# Designing a Nanobody Against a Thermoproteaceae Transposase

The target, a transposase from Thermoproteaceae (possibly a single domain): MESVRSVRRAVAVEVESPPPELSAVEEAYRRIVEEAAVYVAERGRLEREKREELYRRFRELYPLPAQLVQQAMNQGVEVGKSFLEARRDGRVHKPRPEVRRVSIRFAKDS

The starting nanobody, numbered sequentially along its chain: DVQLQESGGGLVQAGGSLRLSCAASGSSDKFNIMGWWRQAPGKEREFVARIYGGSDTKLADSVKGRFTISIDSAENTLALQMNRLKPEDTAVYYCFAQNRDDYWGQGTQVTVSS

In silico complex, binder last:
């Protein structure tokens, strides 16, 4: 009896070059917002210990200054809480928030 | 979906060098991040190096100047060149890649003897 599993093919190992640096910063920020939002949507809130764990992870992965990582996480918590309210009210039927675009919060009203 | 396979680990004397490689297989995938983490016995897994956005690299302070991370186009792999190895570099080294999801390899042992 033959295995039904086909041999997997090697794929190119590439880390995509971003468009201009600003786009790379925006994508990194968006990913943090989304990850934090998903966590809150699944757990209800972002606890102190988990926040510290995620902060360290984000500082390792993404080339963002600490202030932007913190702001992205705060924005993600807001998005997650809004998603939970919308789902409880029957306004959203998706299991998780999806963050496609974000406005980076920096230096606007110092 | 995507599978990562490390190679190149082994036993080496302090001061020596090793080159780790990581290959990907599965669906056609584009990654935003690839990198290396390591875990010594009794310790938490710790960051070693990563590439973000094609060219932005970061290395842990403990390996700066000794390790280099790169994409090896000829071998079609993520590589970690490890020079001037120390006994404290002994660990299982894990390949990491991210797109919408995180992927981890199974790890390769690096042992640096005095």

All structures and binding effects described here come from computer modelling rather than experiment.

## Variant 1

The nanobody mutation I51->W, in CDR2, is predicted to be damaging. Isoleucine rests against target V15, whereas tryptophan finds no lasting partner, perhaps because its ring is too bulky. The nanobody shifts, and its A24, K30 and F31 lose contacts with target V11 and E16. The starting design remains the running best.

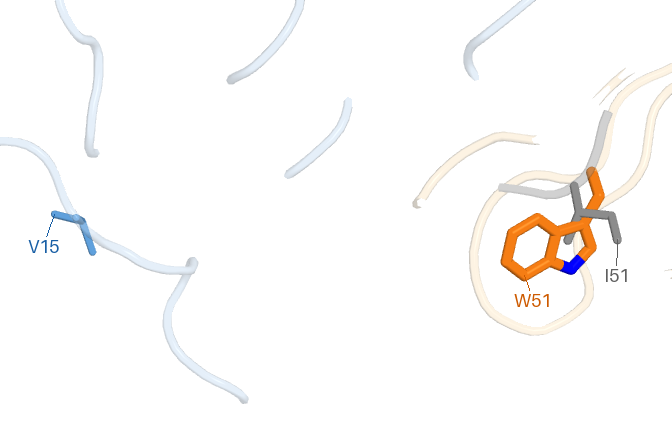
I51->W beside target V15, with the old side chain gray, the new one orange and target residues blue. These views use one predicted model apiece and draw its polar contacts as dashes; some don't hold up in repeat predictions, and the text doesn't count them.

## Variant 2

With G26->L, F31->R and N32->Y in CDR1 and G53->Y in CDR2, predicted binding is far weaker. In the running best, G26 and F31 make backbone hydrogen bonds to target R9 and E16, while N32 and G53 graze the surface near target V15. The added bulk may crowd these loops, but the variant cannot be placed reliably, and no single mutation can be blamed.

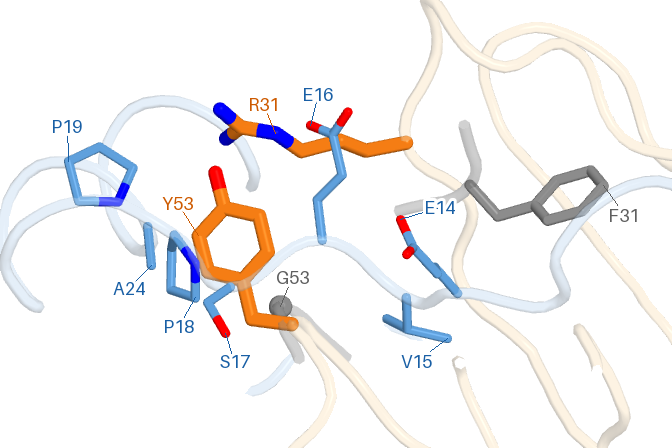
F31->R and G53->Y, overlaid on the earlier pose, near target V15, E16 and P18.

## Variant 3

G26->V with Q98->L is disfavored by the calculation. Position 26 gives up its backbone hydrogen bond to target R9. In CDR3, leucine still touches target Y62 but cannot hydrogen-bond to it as glutamine does. The pose also shifts, shedding the same contacts with target V11 and E16 as in variant 1.

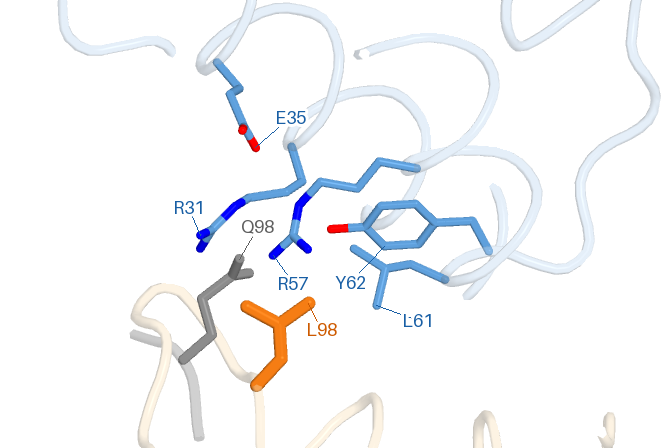
Q98->L among target R31, L61 and Y62.

## Variant 4

F31->M and R50->L together are predicted to be severely damaging. No dependable pose emerges. In CDR2 of the running best, R50 lies against target L61 and hydrogen-bonds to the backbone of target E60 and L61. Leucine has no side-chain donor for such bonds, a plausible cost, although F31->M may contribute too.

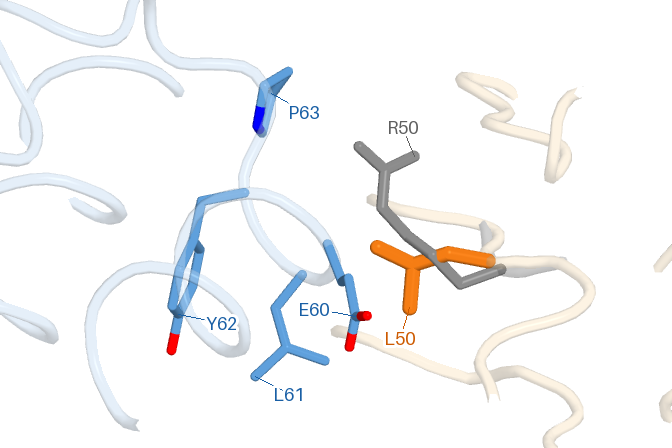
R50->L, overlaid on the earlier pose, beside target E60, L61 and Y62.

## Variant 5

Combining F31->V with K58->E makes predicted binding much weaker. Branched valine might distort the backbone through which F31 bonds to target E16. In CDR2, glutamate cannot donate lysine's hydrogen bond to the backbone of target R59, and it brings negative charge near target E60. With the pose uncertain, both explanations are tentative.

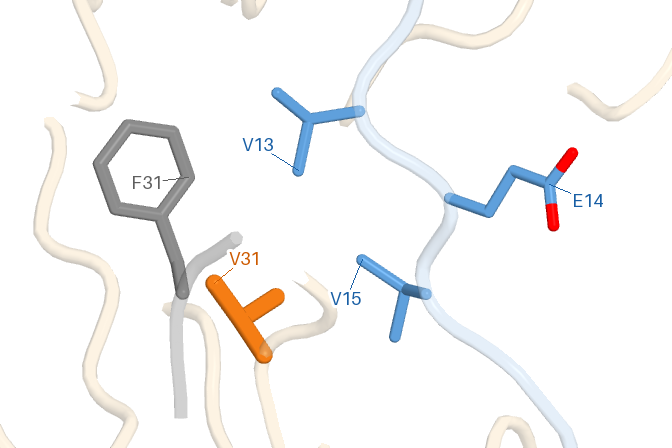
F31->V near target V13, E14 and V15.

## Variant 6

The pair G26->S and Y52->D is strongly disfavored by the calculation. In CDR2, Y52 nestles against target A28, Y62 and P63 and hydrogen-bonds to the backbone of target A24 and A28. A short, charged aspartate probably suits this largely nonpolar site poorly. However, the variant has no trustworthy pose, and position 26 changes too. The starting design is still the running best.

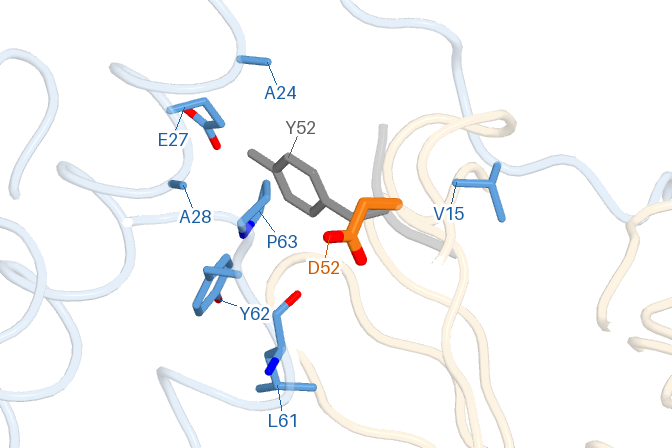
Y52->D, overlaid on the earlier pose, among target A24, A28, Y62 and P63.

## Variant 7

N32->L, G53->D, S55->T and D101->G are jointly predicted to be advantageous. N32 only brushes target V15 and R31, whereas leucine settles against R31. Position 53 moves from skimming target residues 15–18 to lightly touching target A24. Positions 55 and 101 have no steady partner before or after.

The pose shifts and loses the same contacts with target V11 and E16 as variants 1 and 3, so those appear dispensable. Leucine's packing may help, but the credit belongs to the group. All four mutations enter the running best.

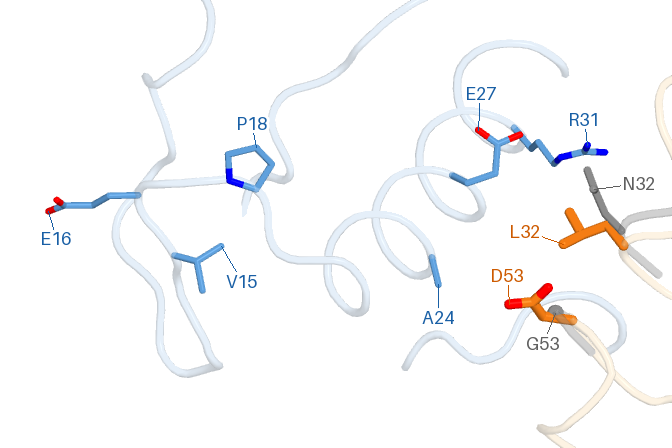
N32->L and G53->D near target P18, A24 and R31.

## Variant 8

Predicted binding is stronger with Y52->F and D56->N. Phenylalanine gives up tyrosine's hydrogen bonds but keeps its packing against target A28, Y62 and P63, extending it to target P20 and A24. In CDR2, N56 stays against target P63 and adds hydrogen bonds to target S17 and the P18 backbone. Its amide can donate such bonds, which aspartate cannot.

Elsewhere, nanobody D53 settles onto target A24. Target R31 loses L32 as a partner but gains packing from Q98 and a salt bridge from D102. Either mutation may drive the gain, and both are carried forward.

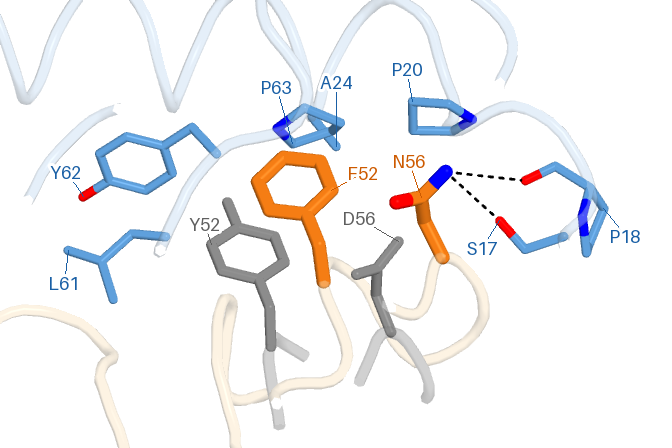
Y52->F and D56->N with target S17, P18, P20, Y62 and P63.

## Variant 9

I33->V, in CDR1, is favored by the calculation. Isoleucine touches target L61 and Y62, while valine, one carbon smaller, touches only Y62. The contacts do not explain the gain, though relief of crowding is possible. This variant becomes the running best.

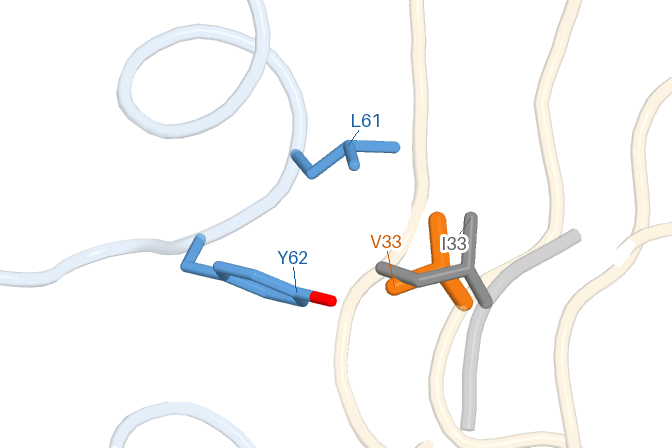
I33->V beside target L61 and Y62.

## Variant 10

F52->I with G101->A is predicted to be highly damaging. The model finds no convincing pose. Isoleucine probably cannot cover the surface that the F52 ring spans, from target P20 to P63. G101 has no steady target contact, but replacing a flexible glycine could also disturb CDR3.

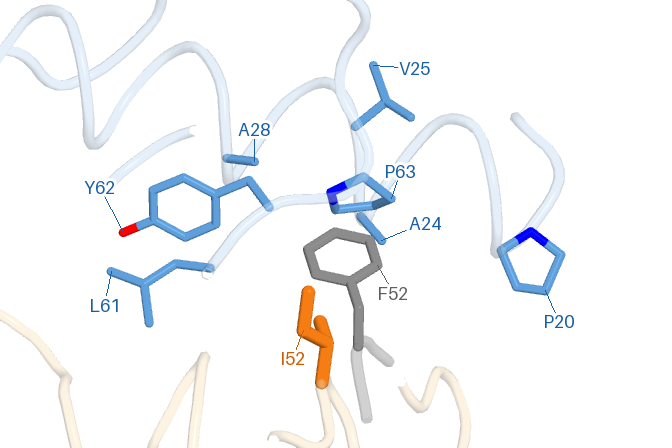
F52->I among target P20, A24, A28, Y62 and P63.

## Variant 11

F52->L alone leaves predicted binding far weaker. Leucine keeps contact with target Y62 and P63 but no longer reaches target P20, A24 or A28. Nanobody Q98 also loses its hydrogen bond to target R31. This isolated change suggests that hydrophobicity is not enough: the site seems to need a broad ring that reaches both the helix and the neighboring loops.

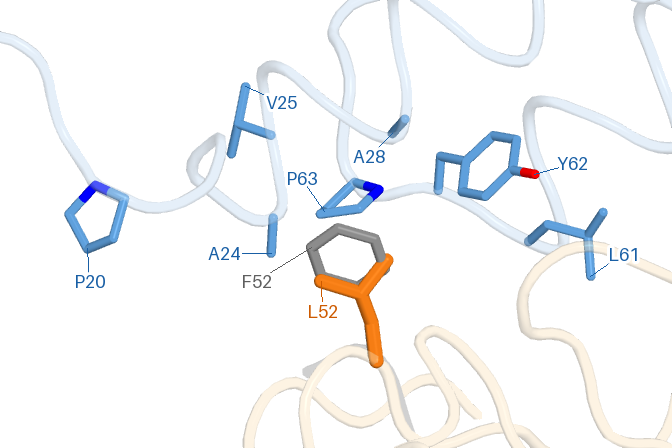
F52->L among target P20, A24, A28, Y62 and P63.

## Variant 12

The calculation strongly disfavors L32->Y, F52->L, K58->N and N99->L in combination. No reliable pose is found. In the running best, L32 rests on target A24, K58 bonds to the target R59 backbone, and the N99 backbone bonds to target R31. F52->L is costly on its own, so this result says little about the other mutations.

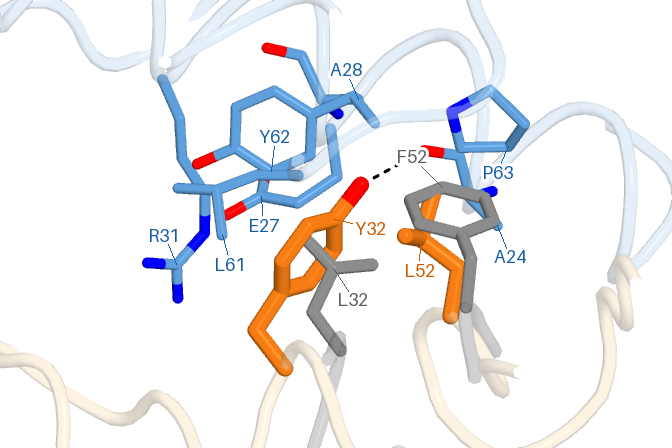
F52->L and L32->Y near target A24, A28, R31 and Y62.

## Variant 13

L32->H with D53->A gives much weaker predicted binding. Histidine leaves target A24 to pack against and hydrogen-bond with target R31, while A53 touches target P18 and A24. The pose shifts, and nanobody Q3, A24 and G26 pick up contacts with target R8, V11 and R9, respectively. Meanwhile, V33 loses its packing on target Y62, and Q98 and R100 lose contacts with target R31. The new contacts apparently do not make up for those losses.

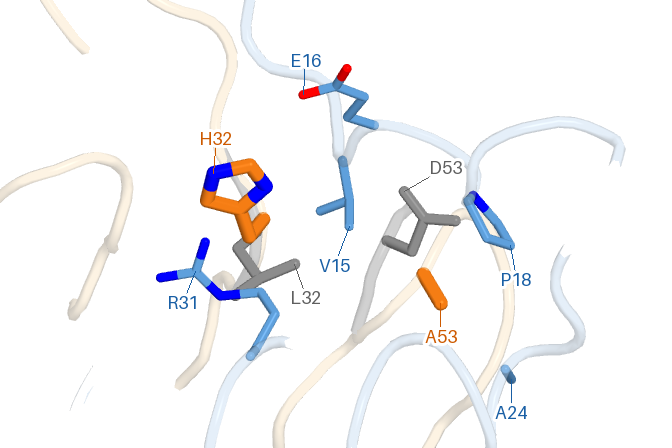
L32->H and D53->A near target P18, A24 and R31, with the earlier nanobody overlaid on the new pose.

## Variant 14

T55->S and K58->G are predicted to be tolerated, with essentially no change. Serine loses threonine's faint contact with target S17 and P18, and glycine loses the hydrogen bond to the target R59 backbone. Neither contact seems essential, so that bond alone is unlikely to explain variant 5. Variant 9 remains the running best.

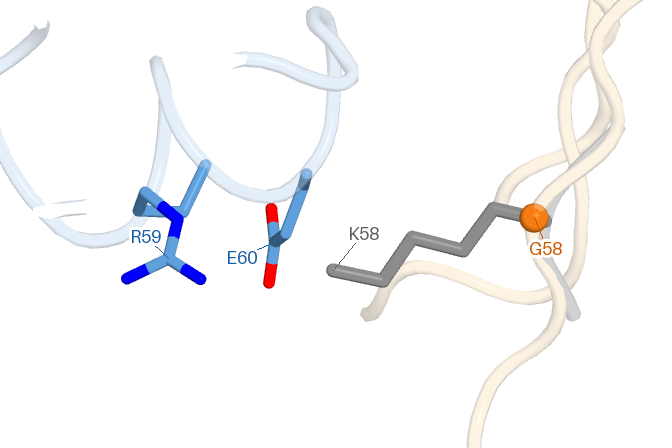
K58->G beside target R59 and E60.

## Variant 15

D53->P is disfavored by the calculation. Proline keeps the contact with target A24 and adds one with target E21, so the contacts do not account for the decline. Its ring restricts the backbone and removes an amide hydrogen, which may strain CDR2 right beside F52.

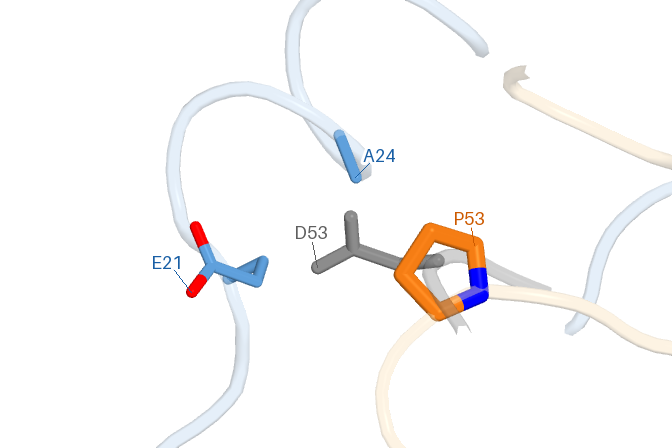
D53->P next to target E21 and A24.

## Variant 16

Together, L32->F, R50->I, D53->G and R100->P are predicted to be very damaging. The pose becomes unreliable. Both nanobody residues resting on target A24 change, and isoleucine cannot reproduce R50's hydrogen bonds. Proline may also reshape CDR3 where the R100 backbone bonds to target R31. These effects cannot be separated.

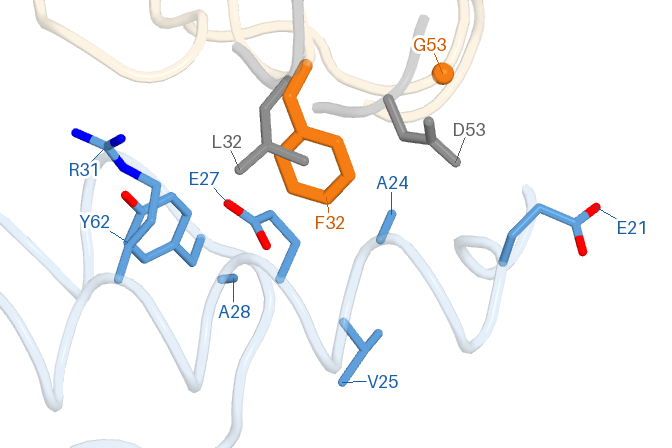
L32->F and D53->G, overlaid on the earlier pose, near target A24, A28 and R31.

## Variant 17

Predicted binding is far weaker with L32->I and R50->H. Locally, little seems amiss: I32 extends its packing from target A24 to E27 and A28, H50 keeps arginine's contacts with target E60 and L61, and K58 gains a bond to the E60 backbone. The losses lie in CDR3, where F96 leaves target L61, Q98 loses its hydrogen bond to target R31, and D102 loses its salt bridge to target R57. One or both mutations may therefore unseat that loop indirectly.

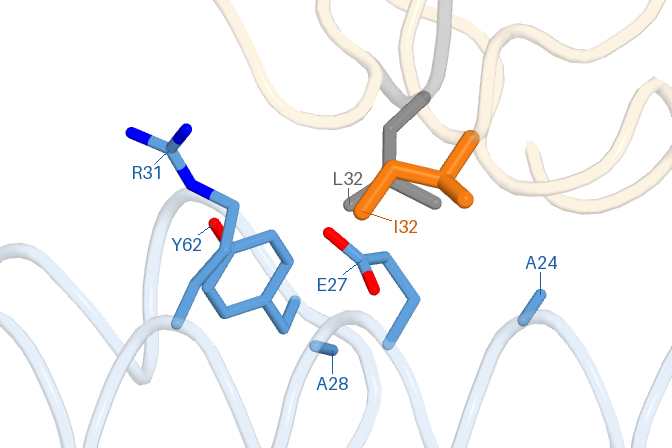
L32->I among target A24, E27, A28 and R31.

## Variant 18

R100->T, in CDR3, is predicted to be tolerated, leaving binding about the same. R100 hydrogen-bonds to target R31 through its backbone, whereas threonine only grazes that residue. Neither this bond nor the positive charge appears to matter much. The running best is unchanged.

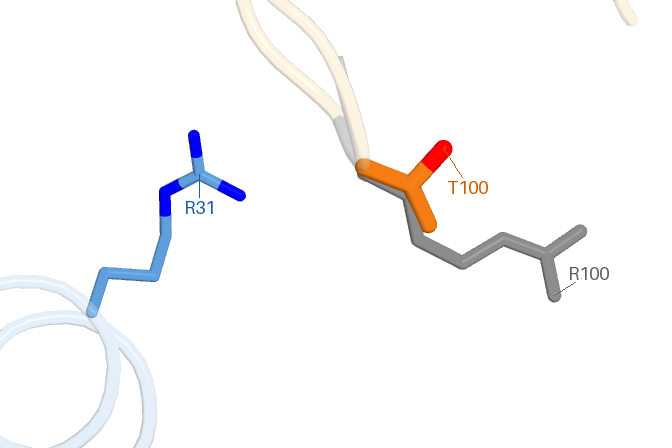
R100->T beside target R31.

## Variant 19

R50->L, T57->L, F96->L and Q98->T are heavily disfavored as a set. The nanobody adopts a different pose. Position 50 trades target E60 and L61 for L68, and position 57 loses its backbone bond to target S17. Position 96 moves from target L61 to P65, and position 98 from target R31 and Y62 to L64 and P65. The new nonpolar contacts seem a poor substitute for the former hydrogen bonds and packing.

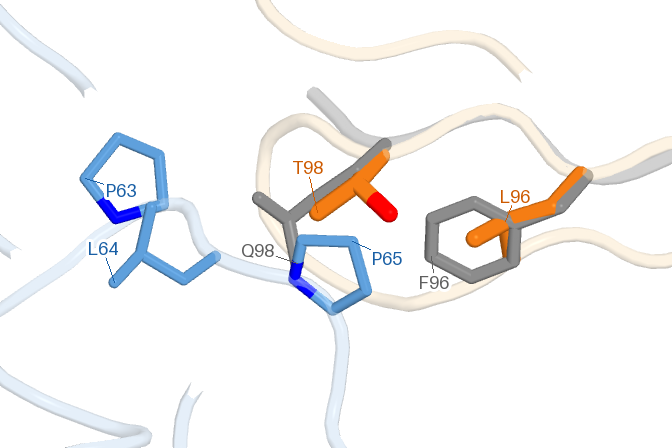
Q98->T and F96->L near target P63, L64 and P65, with the earlier nanobody overlaid on the new pose.

## What the predictions favor

Variant 9 is the overall best, carrying N32->L, I33->V, Y52->F, G53->D, S55->T, D56->N and D101->G. Its interface is modelled with confidence, and its predicted binding is far stronger than the starting design's.

Final sequence: DVQLQESGGGLVQAGGSLRLSCAASGSSDKFLVMGWWRQAPGKEREFVARIFDGTNTKLADSVKGRFTISIDSAENTLALQMNRLKPEDTAVYYCFAQNRGDYWGQGTQVTVSS

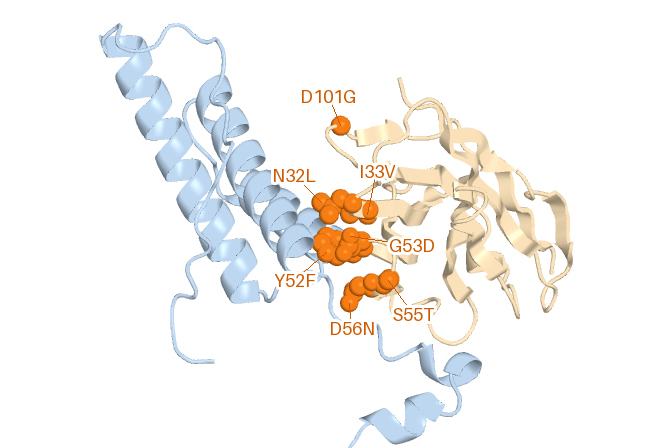
The final complex, with the target pale blue, the nanobody pale orange and side chains that differ from the start as orange spheres.

The predictions favor an aromatic ring at nanobody position 52, with phenylalanine spanning target P20, A24, A28, Y62 and P63, and a compact valine at 33 against target Y62. Around these, L32 and D53 rest on target A24, while N56 and the T57 backbone hydrogen-bond to the target's S17–P18 loop.

Nanobody W37, F47 and F96 supply aromatic packing on target E60 and L61, and R50 donates hydrogen bonds to their backbone. In CDR3, the Q98 amide bonds to target R31 and Y62, and the acidic D102 pairs with target R31 and R57. Every variant replacing R50 or Q98 is disfavored, though each includes other mutations. Positions 55, 58 and 100 allow some substitution.

The calculations argue against aliphatic residues at 52, proline at 53 and, in the starting pose, tryptophan at 51. They also disfavor changes that add contacts elsewhere while loosening CDR3 from target R31, R57 and L61.